The target was small ribosomal subunit protein bS6 from Acidithrix: MEPLGNQGPEEEYILLRPYELMVILDSRLNDSDSDGIITRVLDLLRKDGNVGRIDRWGRRKLAYEINKVSEGNYSIIEFASTPATVTEISRILSISDGVLRHKIIRLPERIAGRVLAKEALAQE

The starting binder was an antibody Fv: VH: EVKLEESGGGLVQPGGSMKLSCVASGIDFEDYRLSWVRQSPEKGLEWVAEILPPRFDSATHYAASVKGRFTISRDDSKSSVYLQMNNLRPEDTGIYYCTTDARFFRLSDYWGQGTSLTVSS VL: DIVLTQSPASLAVSLGQRATISCRASESVEISGVSQLNWFQQRPGQPPKLLIYAASKLASGVPARFSGSGSGTDFSLNIHPMEEDDTAMYFCQQSLYMPRTFGGGTKLEIK

The two are predicted to dock like this:
């Protein structure tokens, strides 16, 4: 008994979508505060998502510098979740002190592959 | 199907310069980050530099041992990533691999076959 | 930089037996329960190939006889059963913080 492929309508119904979050943190934050912001995002993803690569990329010049280099610390988080969770992540980052900018991009399947929410949830 | 091909290595004297190239095929190049990783018998594998996709303004990062001497760049219209290496030292000797993380959650990666660099008098 | 220390440096294992390779990080490579510790295989004359990511997740096309475990600073790669094609160098890598760093490698061969 080989189960049907994972391409059925019910599978699509529970499919998490792959995203990439770029967040730029104030470089003056200490490590604890910086990690705390990342942890809040990860806590939301633990509820109904999956986390992939987490990259503490480091300092980078900001595009809107005028007289002196303005820098921030880049972090990049690859994850899969529902659109509702993406909305909540964006909301939290928008009001968090120390977050200079964030950007969430939905990744095409050809880059990210498929992530099956049903299997992740069923493993509870 | 996905192929990364490095070129440009060779023999160079200390203090010299060399430019490595890596051409990719079988992927939508502008979607991918690219890295250079080098390998020598003495030091093993060593990450050298990485460049992010244009959606992240092609941001770059370098290992401390090469910062200020090496410059990574990309030309998305040619599906190519480059490593300009200046003021070369004997400890830069090794095989240089072009690599990318081709899939979400690192389900699969791609590496070239490597190009050899020797820095010797 | 986060230093990764692999042990042993060399290991010989009989066909069908279990091979275990350890990797210890100088600092945690984990944030909020998520580890960014990867394992690579390098067969002679070939570039490295990803085996395990996020400490315990198999990369695409990797046989189930490979497994990874650990968290924080202490990680292991297991191969069971050992097969002839598993003769290679094995490297751990942390990818949470820049610069990315590799372990020194473990040479695995058939006893």
């Amino acid at each position: 008994m080989e189960p049907l492929g994972n391409q059925g309508p019910e599978e699509e119904y529970i499919l998490l979508r792959p995203y990439e979050l770029m967040v730029i943190l104030d470089s003056r934050l200490n490590d604890s505060d910086s990690d705390g912001i990342i942890t809040r995002v990860l806590d939301l993803l633990r509820k109904d998502g999956n986390v992939g690569r987490i990259d503490r990329w480091g300092r980078r010049k900001l595009a809107y510098e005028i007289n002196k280099v303005s820098e921030g610390n880049y972090s990049i988080i690859e994850f899969a979740s529902t659109p509702a969770t993406v909305t909540e992540i964006s909301r939290i980052l928008s009001i968090s002190d120390g977050v200079l900018r964030h950007k969430i991009i939905r990744l095409p399947e050809r880059i990210a592959g498929r992530v099956l929410a049903k299997e992740a949830l069923a493993q509870e | 199907e996905v192929k990364l091909e490095e070129s440009g290595g060779g023999l160079v004297q200390p203090g010299g310069s060399m430019k490595l190239s890596c051409v990719a095929s079988g992927i939508d190049f502008e979607d991918y980050r690219l890295s250079w990783v080098r390998q020598s018998p003495e030091k093993g594998l060593e990450w050298v530099a990485e460049i992010l996709p244009p959606r992240f303004d092609s941001a770059t990062h370098y290992a401390a041992s090469v910062k200020g001497r090496f410059t990574i760049s990309r030309d998305d219209s040619k599906s190519s990533v480059y490593l300009q290496m200046n003021n070369l030292r004997p400890e830069d000797t090794g095989i240089y691999y072009c690599t990318t993380d081709a899939r979400f959650f690192r389900l699969s990666d791609y590496w070239g076959q490597g190009t050899s660099l020797t820095v010797s008098s | 930089d986060i230093v990764l220390t692999q042990s042993p440096a060399s290991l010989a294992v009989s066909l069908g037996q279990r091979a275990t390779i350890s990797c210890r990080a100088s600092e945690s490579v984990e944030i909020s329960g998520v580890s960014q510790l990867n394992w690579f295989q390098q067969r002679p004359g070939q570039p490295p190939k990803l085996l395990i990511y996020a400490a315990s997740k198999l990369a695409s096309g990797v046989p189930a006889r490979f497994s990874g475990s650990g968290s924080g600073t202490d990680f292991s790669l297991n191969i069971h059963p050992m097969e002839e094609d598993d003769t290679a160098m094995y490297f751990c890598q942390q990818s949470l913080y820049m610069p990315r760093t590799f372990g020194g490698g473990t040479k695995l061969e058939i006893k």

The site spanned the target's strands around Glu20, Arg53 and Trp57, a helix bearing Leu42 and Arg46, and the segment from Arg110 to Val115. All complexes were modelled, and the binding outcomes are predictions drawn from them rather than measurements. Numbering is sequential along each chain. Binder residues are marked heavy or light, and unmarked residues belong to the target.

## Light S95Y

Light Ser95, in CDR-L3, only grazed Ile54 and Asp55. Introducing S95Y left predicted affinity about the same. The tyrosine lay against Arg53, but light Ser32 exchanged a hydrogen bond to Arg46 for one to Thr39, with no evident net benefit.

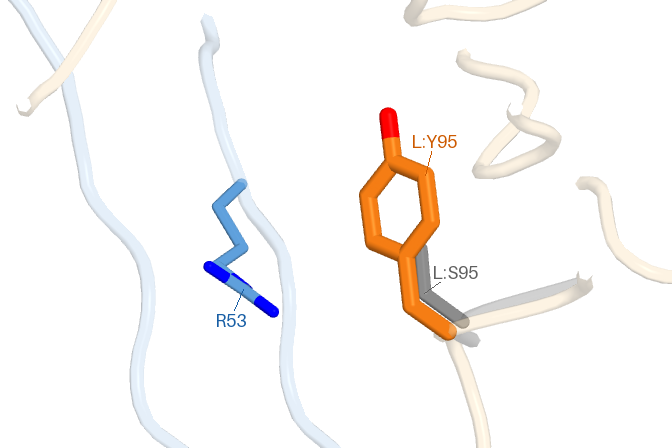
Light S95Y beside Arg53, with the old side chain gray, the new one orange and the target blue. Each close-up shows one of several predicted models, with close polar atoms joined by dashes; a bond that most other predictions lack is treated as absent in the text.

## Heavy D28Y and F105V

Heavy Asp28 (CDR-H1) formed a salt bridge with Arg110, while heavy Phe105 (CDR-H3) covered Asn50, Val51, Gly52, Ala80 and Val115. When D28Y and F105V were introduced, the modelled complex was weaker. The tyrosine touched Arg110 without pairing its charge, and the small valine reached only Val115. Either loss could have been responsible.

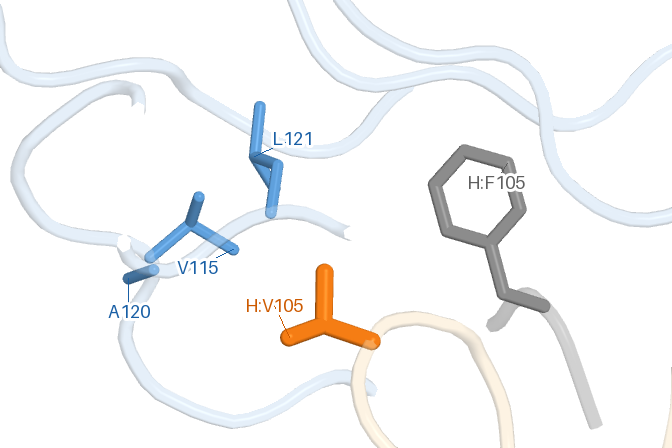
Heavy F105V with Val115, Ala120 and Leu121, the old binder superposed on the new pose.

## Light Y97L

Light Tyr97, in CDR-L3, rested against Arg56. With Y97L, looser binding was predicted. Leucine still met Arg56, so the difference may lie in how well a flat aromatic ring accommodates arginine's charged group.

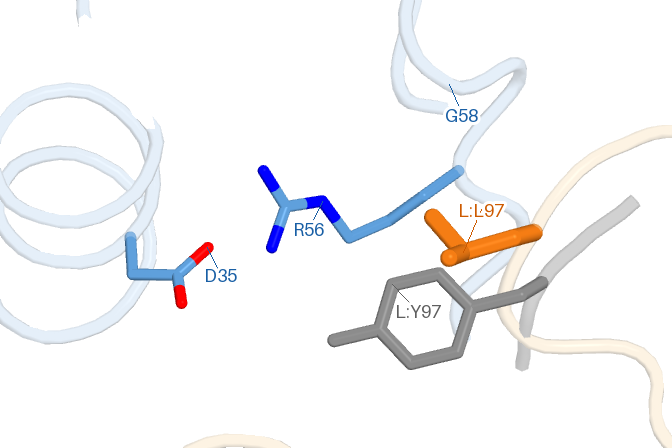
Light Y97L with Asp35, Arg56 and Gly58.

## Heavy R106Y

Heavy Arg106, in CDR-H3, had no lasting contact with the target. R106Y tended to leave computed binding alone. Tyrosine found no consistent partner either, which probably explains the indifference.

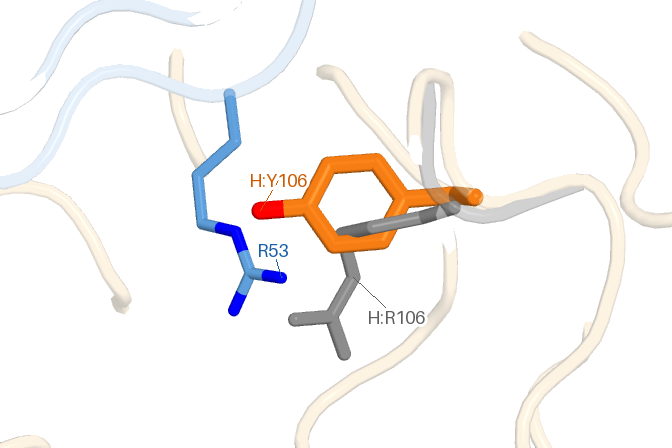
Heavy R106Y near Arg53.

## Heavy R55Y

Heavy Arg55, in CDR-H2, paired with Glu20 and touched Ile105. Predicted binding after R55Y was better than that of the starting design, and this variant became the current lead. Tyrosine hydrogen-bonded to Glu20, kept Ile105 and added a backbone hydrogen bond with Lys103. Heavy Arg33 took over the Glu20 salt bridge, and heavy Phe56 gained Lys103 and Ile105. The loop apparently fitted the strands more closely without leaving the acid unpaired.

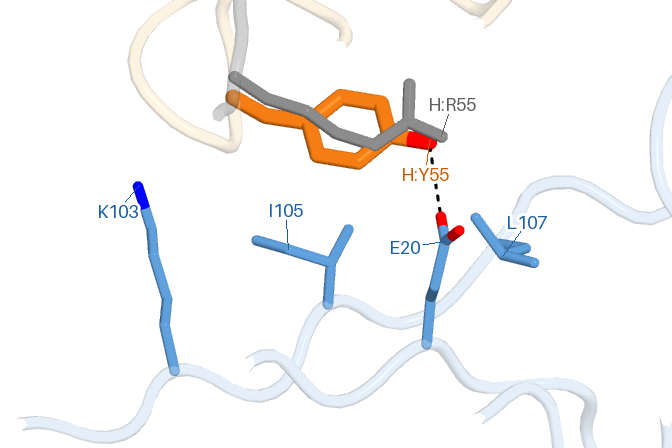
Heavy R55Y with Glu20, Lys103, Ile105 and Leu107.

## Light V34M

Light Val34, in CDR-L1, touched Ile54. Introducing V34M roughly preserved predicted affinity. The longer methionine also reached Leu42, Arg46 and Val51, but light Gln36 lost its hold on Gly52 and Arg53, perhaps offsetting the added packing.

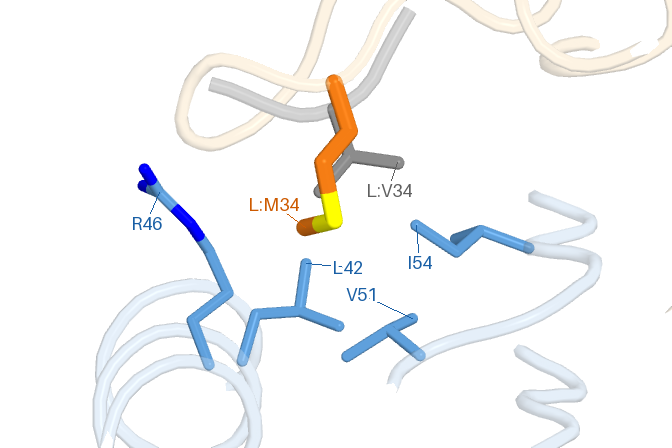
Light V34M with Leu42, Arg46, Val51 and Ile54.

## Heavy D101Y

Heavy Asp101, in CDR-H3, made a salt bridge with Arg53. When D101Y was introduced, the modelled complex was about as tight as before. The ring lay against Arg53 and Glu78, and heavy Arg103 gained Ile111, so packing may have compensated for the lost charge pair.

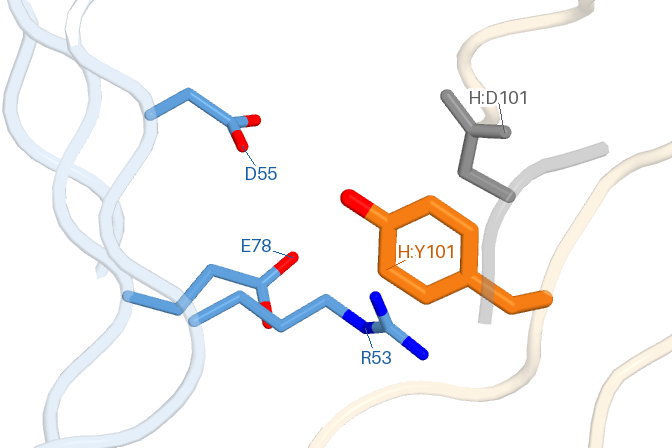
Heavy D101Y with Arg53, Asp55 and Glu78.

## Heavy D57I and F105I

In the current lead, heavy Asp57 (CDR-H2) paired with Arg101, and heavy Phe105 contacted Pro18, Glu78, Phe79, Ala80, Ala112 and Val115. With D57I and F105I, the prediction was looser binding. The first isoleucine merely brushed Ala63, and the second Asn50 and Leu116. Heavy Asp31 also lost its bridge to Arg110. Once again, removing the ring coincided with lost charge pairing, so the cause could not be isolated.

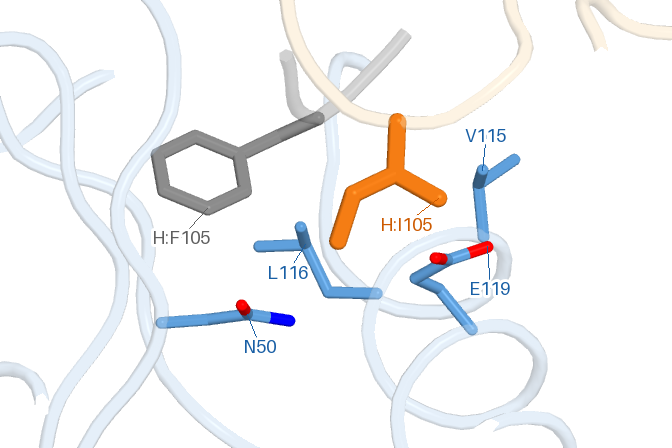
Heavy F105I with Asn50, Val115, Leu116 and Glu119, the old binder superposed on the new pose.

## Heavy Y55N

Heavy Tyr55 bonded to Glu20 and Lys103 and leaned on Ile105. Y55N tended to worsen computed binding. Asparagine retained Lys103 and Ile105 but seemed too short to reach Glu20. Of the residues tried here, only tyrosine engaged both the acid and Lys103, a plausible source of its advantage.

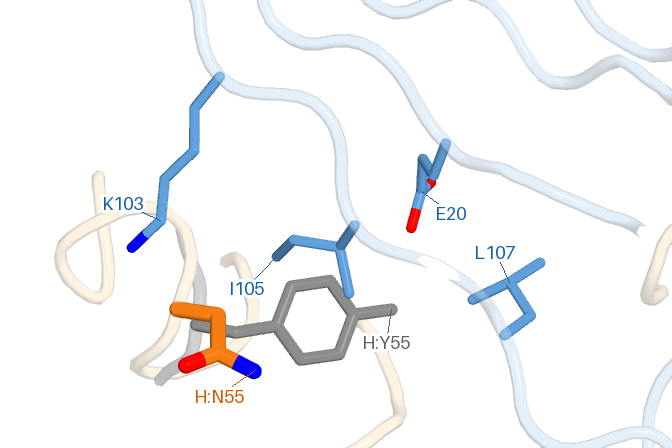
Heavy Y55N with Glu20, Lys103, Ile105 and Leu107.

## Heavy L107G and light V34Y

Heavy Leu107 (CDR-H3) made no persistent target contact, and light Val34 touched only Ile54. Predicted binding after L107G and V34Y surpassed that of the current lead, and both changes were carried forward. The tyrosine spread across Leu42, Arg46, Val51 and Ile54. The glycine stayed clear of the target, but heavy Arg103 gained Leu107 and Ala112 while losing a salt bridge to Glu78. Methionine had reached the same residues as tyrosine without benefit, so the gain might reflect the ring's shape, a resettled CDR-H3, or both.

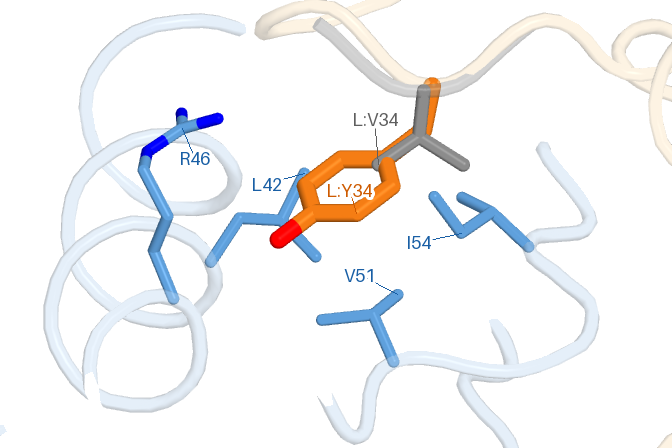
Light V34Y with Leu42, Arg46, Val51 and Ile54.

## Heavy L52M

Heavy Leu52, in CDR-H2, touched Trp57 and Ile76. Introducing L52M made little difference to predicted affinity. Methionine kept only Trp57, while heavy Ala59 gained that residue and heavy His61 moved its hydrogen bond to Arg60. These exchanges apparently balanced.

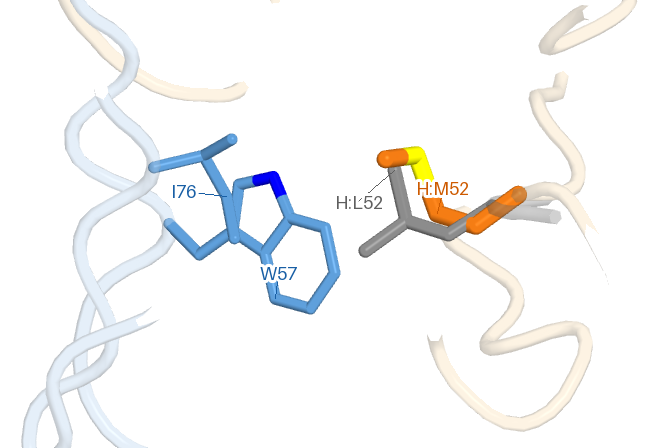
Heavy L52M with Trp57 and Ile76.

## Heavy L52M and R106S

Heavy Leu52 lay against Trp57 and Ile76, and heavy Arg106 by now touched Gly113 and hydrogen-bonded to the backbone of Arg110 and Ile111. When L52M and R106S were combined, the modelled complex was essentially no different in strength. Methionine again kept Trp57, and serine scarcely reached Ile111. A restored bridge between heavy Arg103 and Glu78 may have covered the loss.

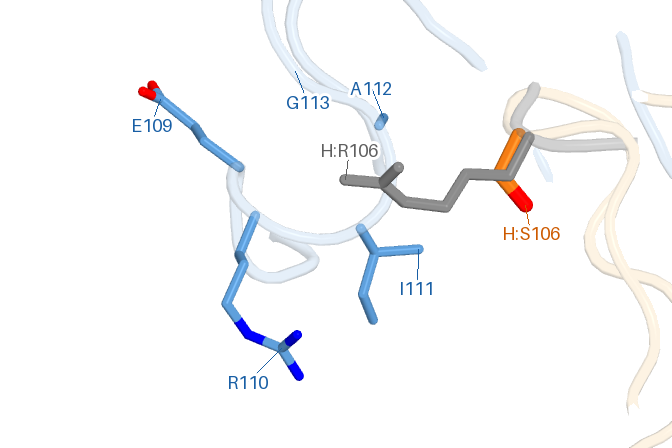
Heavy R106S beside the target segment from Glu109 to Gly113.

## Heavy R33Y and light Q36E

Heavy Arg33 (CDR-H1) bridged Glu20 and Asp55, close to the like charge of Arg53. Light Gln36 (CDR-L1) touched Ile54 and bonded to its backbone. With R33Y and Q36E, binding was expected to hold steady. Tyrosine hydrogen-bonded to Glu20, while glutamate kept the Ile54 interactions and met Arg53. Relief from repulsion may have offset the lost salt bridges.

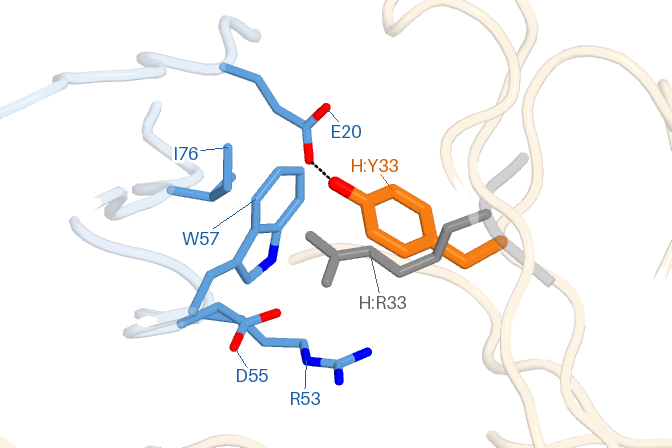
Heavy R33Y with Glu20, Arg53, Asp55, Trp57 and Ile76.

## Heavy L34M

Heavy Leu34, in CDR-H1, did not regularly meet the target. L34M tended to leave computed binding where it was. Methionine also stayed out of the interface, as might be expected of a conservative change there.

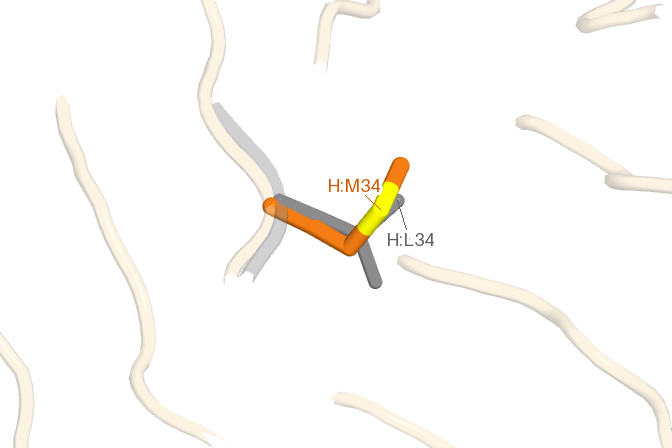
Heavy L34M, with no target residue near enough to be drawn.

## Heavy R106D and light S32Q

Heavy Arg106 held the backbone of Arg110 and Ile111, while light Ser32 (CDR-L1) touched Leu42 and hydrogen-bonded with Thr39 and Arg46. Predicted binding after R106D and S32Q was on par with that of the current lead. Aspartate disengaged from the target, and glutamine traded the bond to Thr39 for packing and a further bond to Arg46. Both positions appeared tolerant, although their effects could have cancelled.

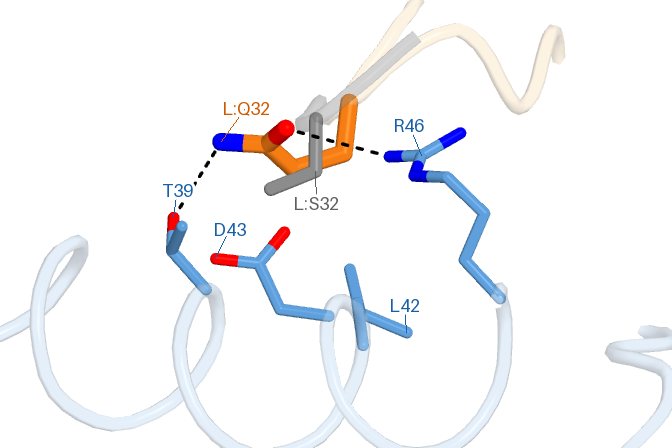
Light S32Q with Thr39, Leu42, Asp43 and Arg46.

## Light Y34R and S95K

Light Tyr34 covered Leu42, Arg46, Val51 and Ile54, and light Ser95 skimmed Ile54 and Asp55. Introducing Y34R and S95K left predicted affinity much as it was. Arginine hydrogen-bonded to the backbone of Val51 and Gly52, and lysine lay against Arg53 despite their like charges. Polar bonds may have substituted for packing, suggesting that the ring was not indispensable.

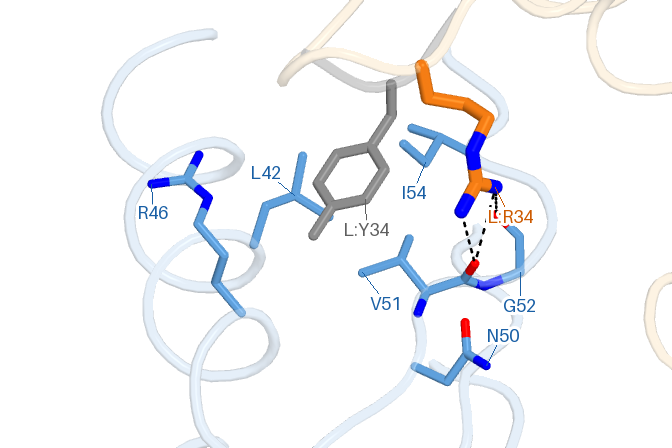
Light Y34R with Leu42, Arg46, Asn50, Val51, Gly52 and Ile54.

## Heavy R106S

Heavy Arg106 reached Arg110, Ile111 and Gly113. When R106S was introduced alone, the modelled complex was about equally tight. Serine made a main-chain hydrogen bond with Ala112, and heavy Arg103 again paired with Glu78. The arginine's bonds at heavy 106 therefore seemed replaceable.

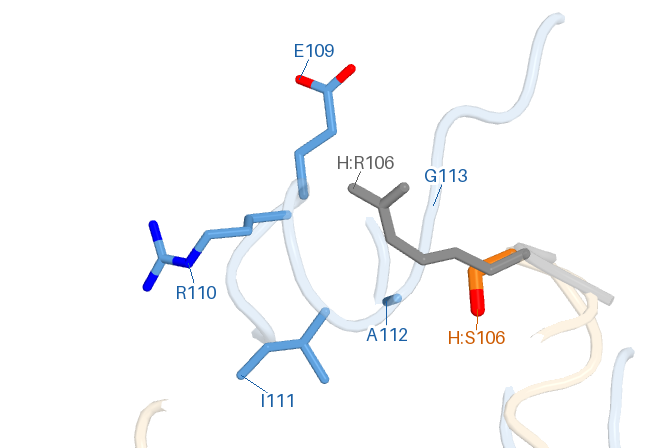
Heavy R106S beside Glu109, Arg110, Ile111, Ala112 and Gly113.

## The resulting design and the target's preferences

The best design carried heavy R55Y, heavy L107G and light V34Y: VH: EVKLEESGGGLVQPGGSMKLSCVASGIDFEDYRLSWVRQSPEKGLEWVAEILPPYFDSATHYAASVKGRFTISRDDSKSSVYLQMNNLRPEDTGIYYCTTDARFFRGSDYWGQGTSLTVSS VL: DIVLTQSPASLAVSLGQRATISCRASESVEISGYSQLNWFQQRPGQPPKLLIYAASKLASGVPARFSGSGSGTDFSLNIHPMEEDDTAMYFCQQSLYMPRTFGGGTKLEIK

Its predicted binding was far better than that of the starting design, and its interface was modelled with confidence.

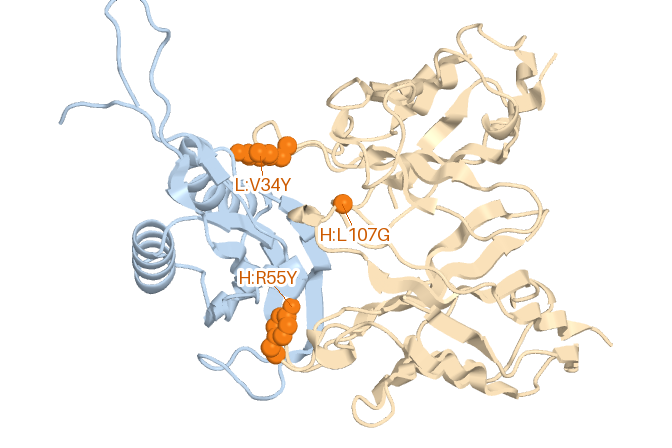
The final complex, with the target pale blue, the binder pale orange and the changed side chains as orange spheres.

The predictions favored aromatic side chains at key points. The clearest were tyrosine at heavy 55, reaching Glu20 beside Lys103 and Ile105, and tyrosine at light 97, against Arg56. They also supported keeping heavy Phe105 over Val51, Ala80 and Val115, and the acids at heavy 28 and 57 that paired with Arg110 and Arg101, although these were only changed in pairs. Tyrosine at light 34, between the helix and Ile54, was favored together with glycine at heavy 107, with neither shown to be sufficient alone.

The charged patch around Arg53 and Asp55 accepted several chemistries, and heavy 34, 52 and 106 tolerated the replacements tried. Extra contacts alone did not guarantee a predicted gain. The models argued mainly against shortening heavy Tyr55, making light 97 aliphatic, or replacing heavy Phe105 with a smaller branched residue while also giving up a salt bridge.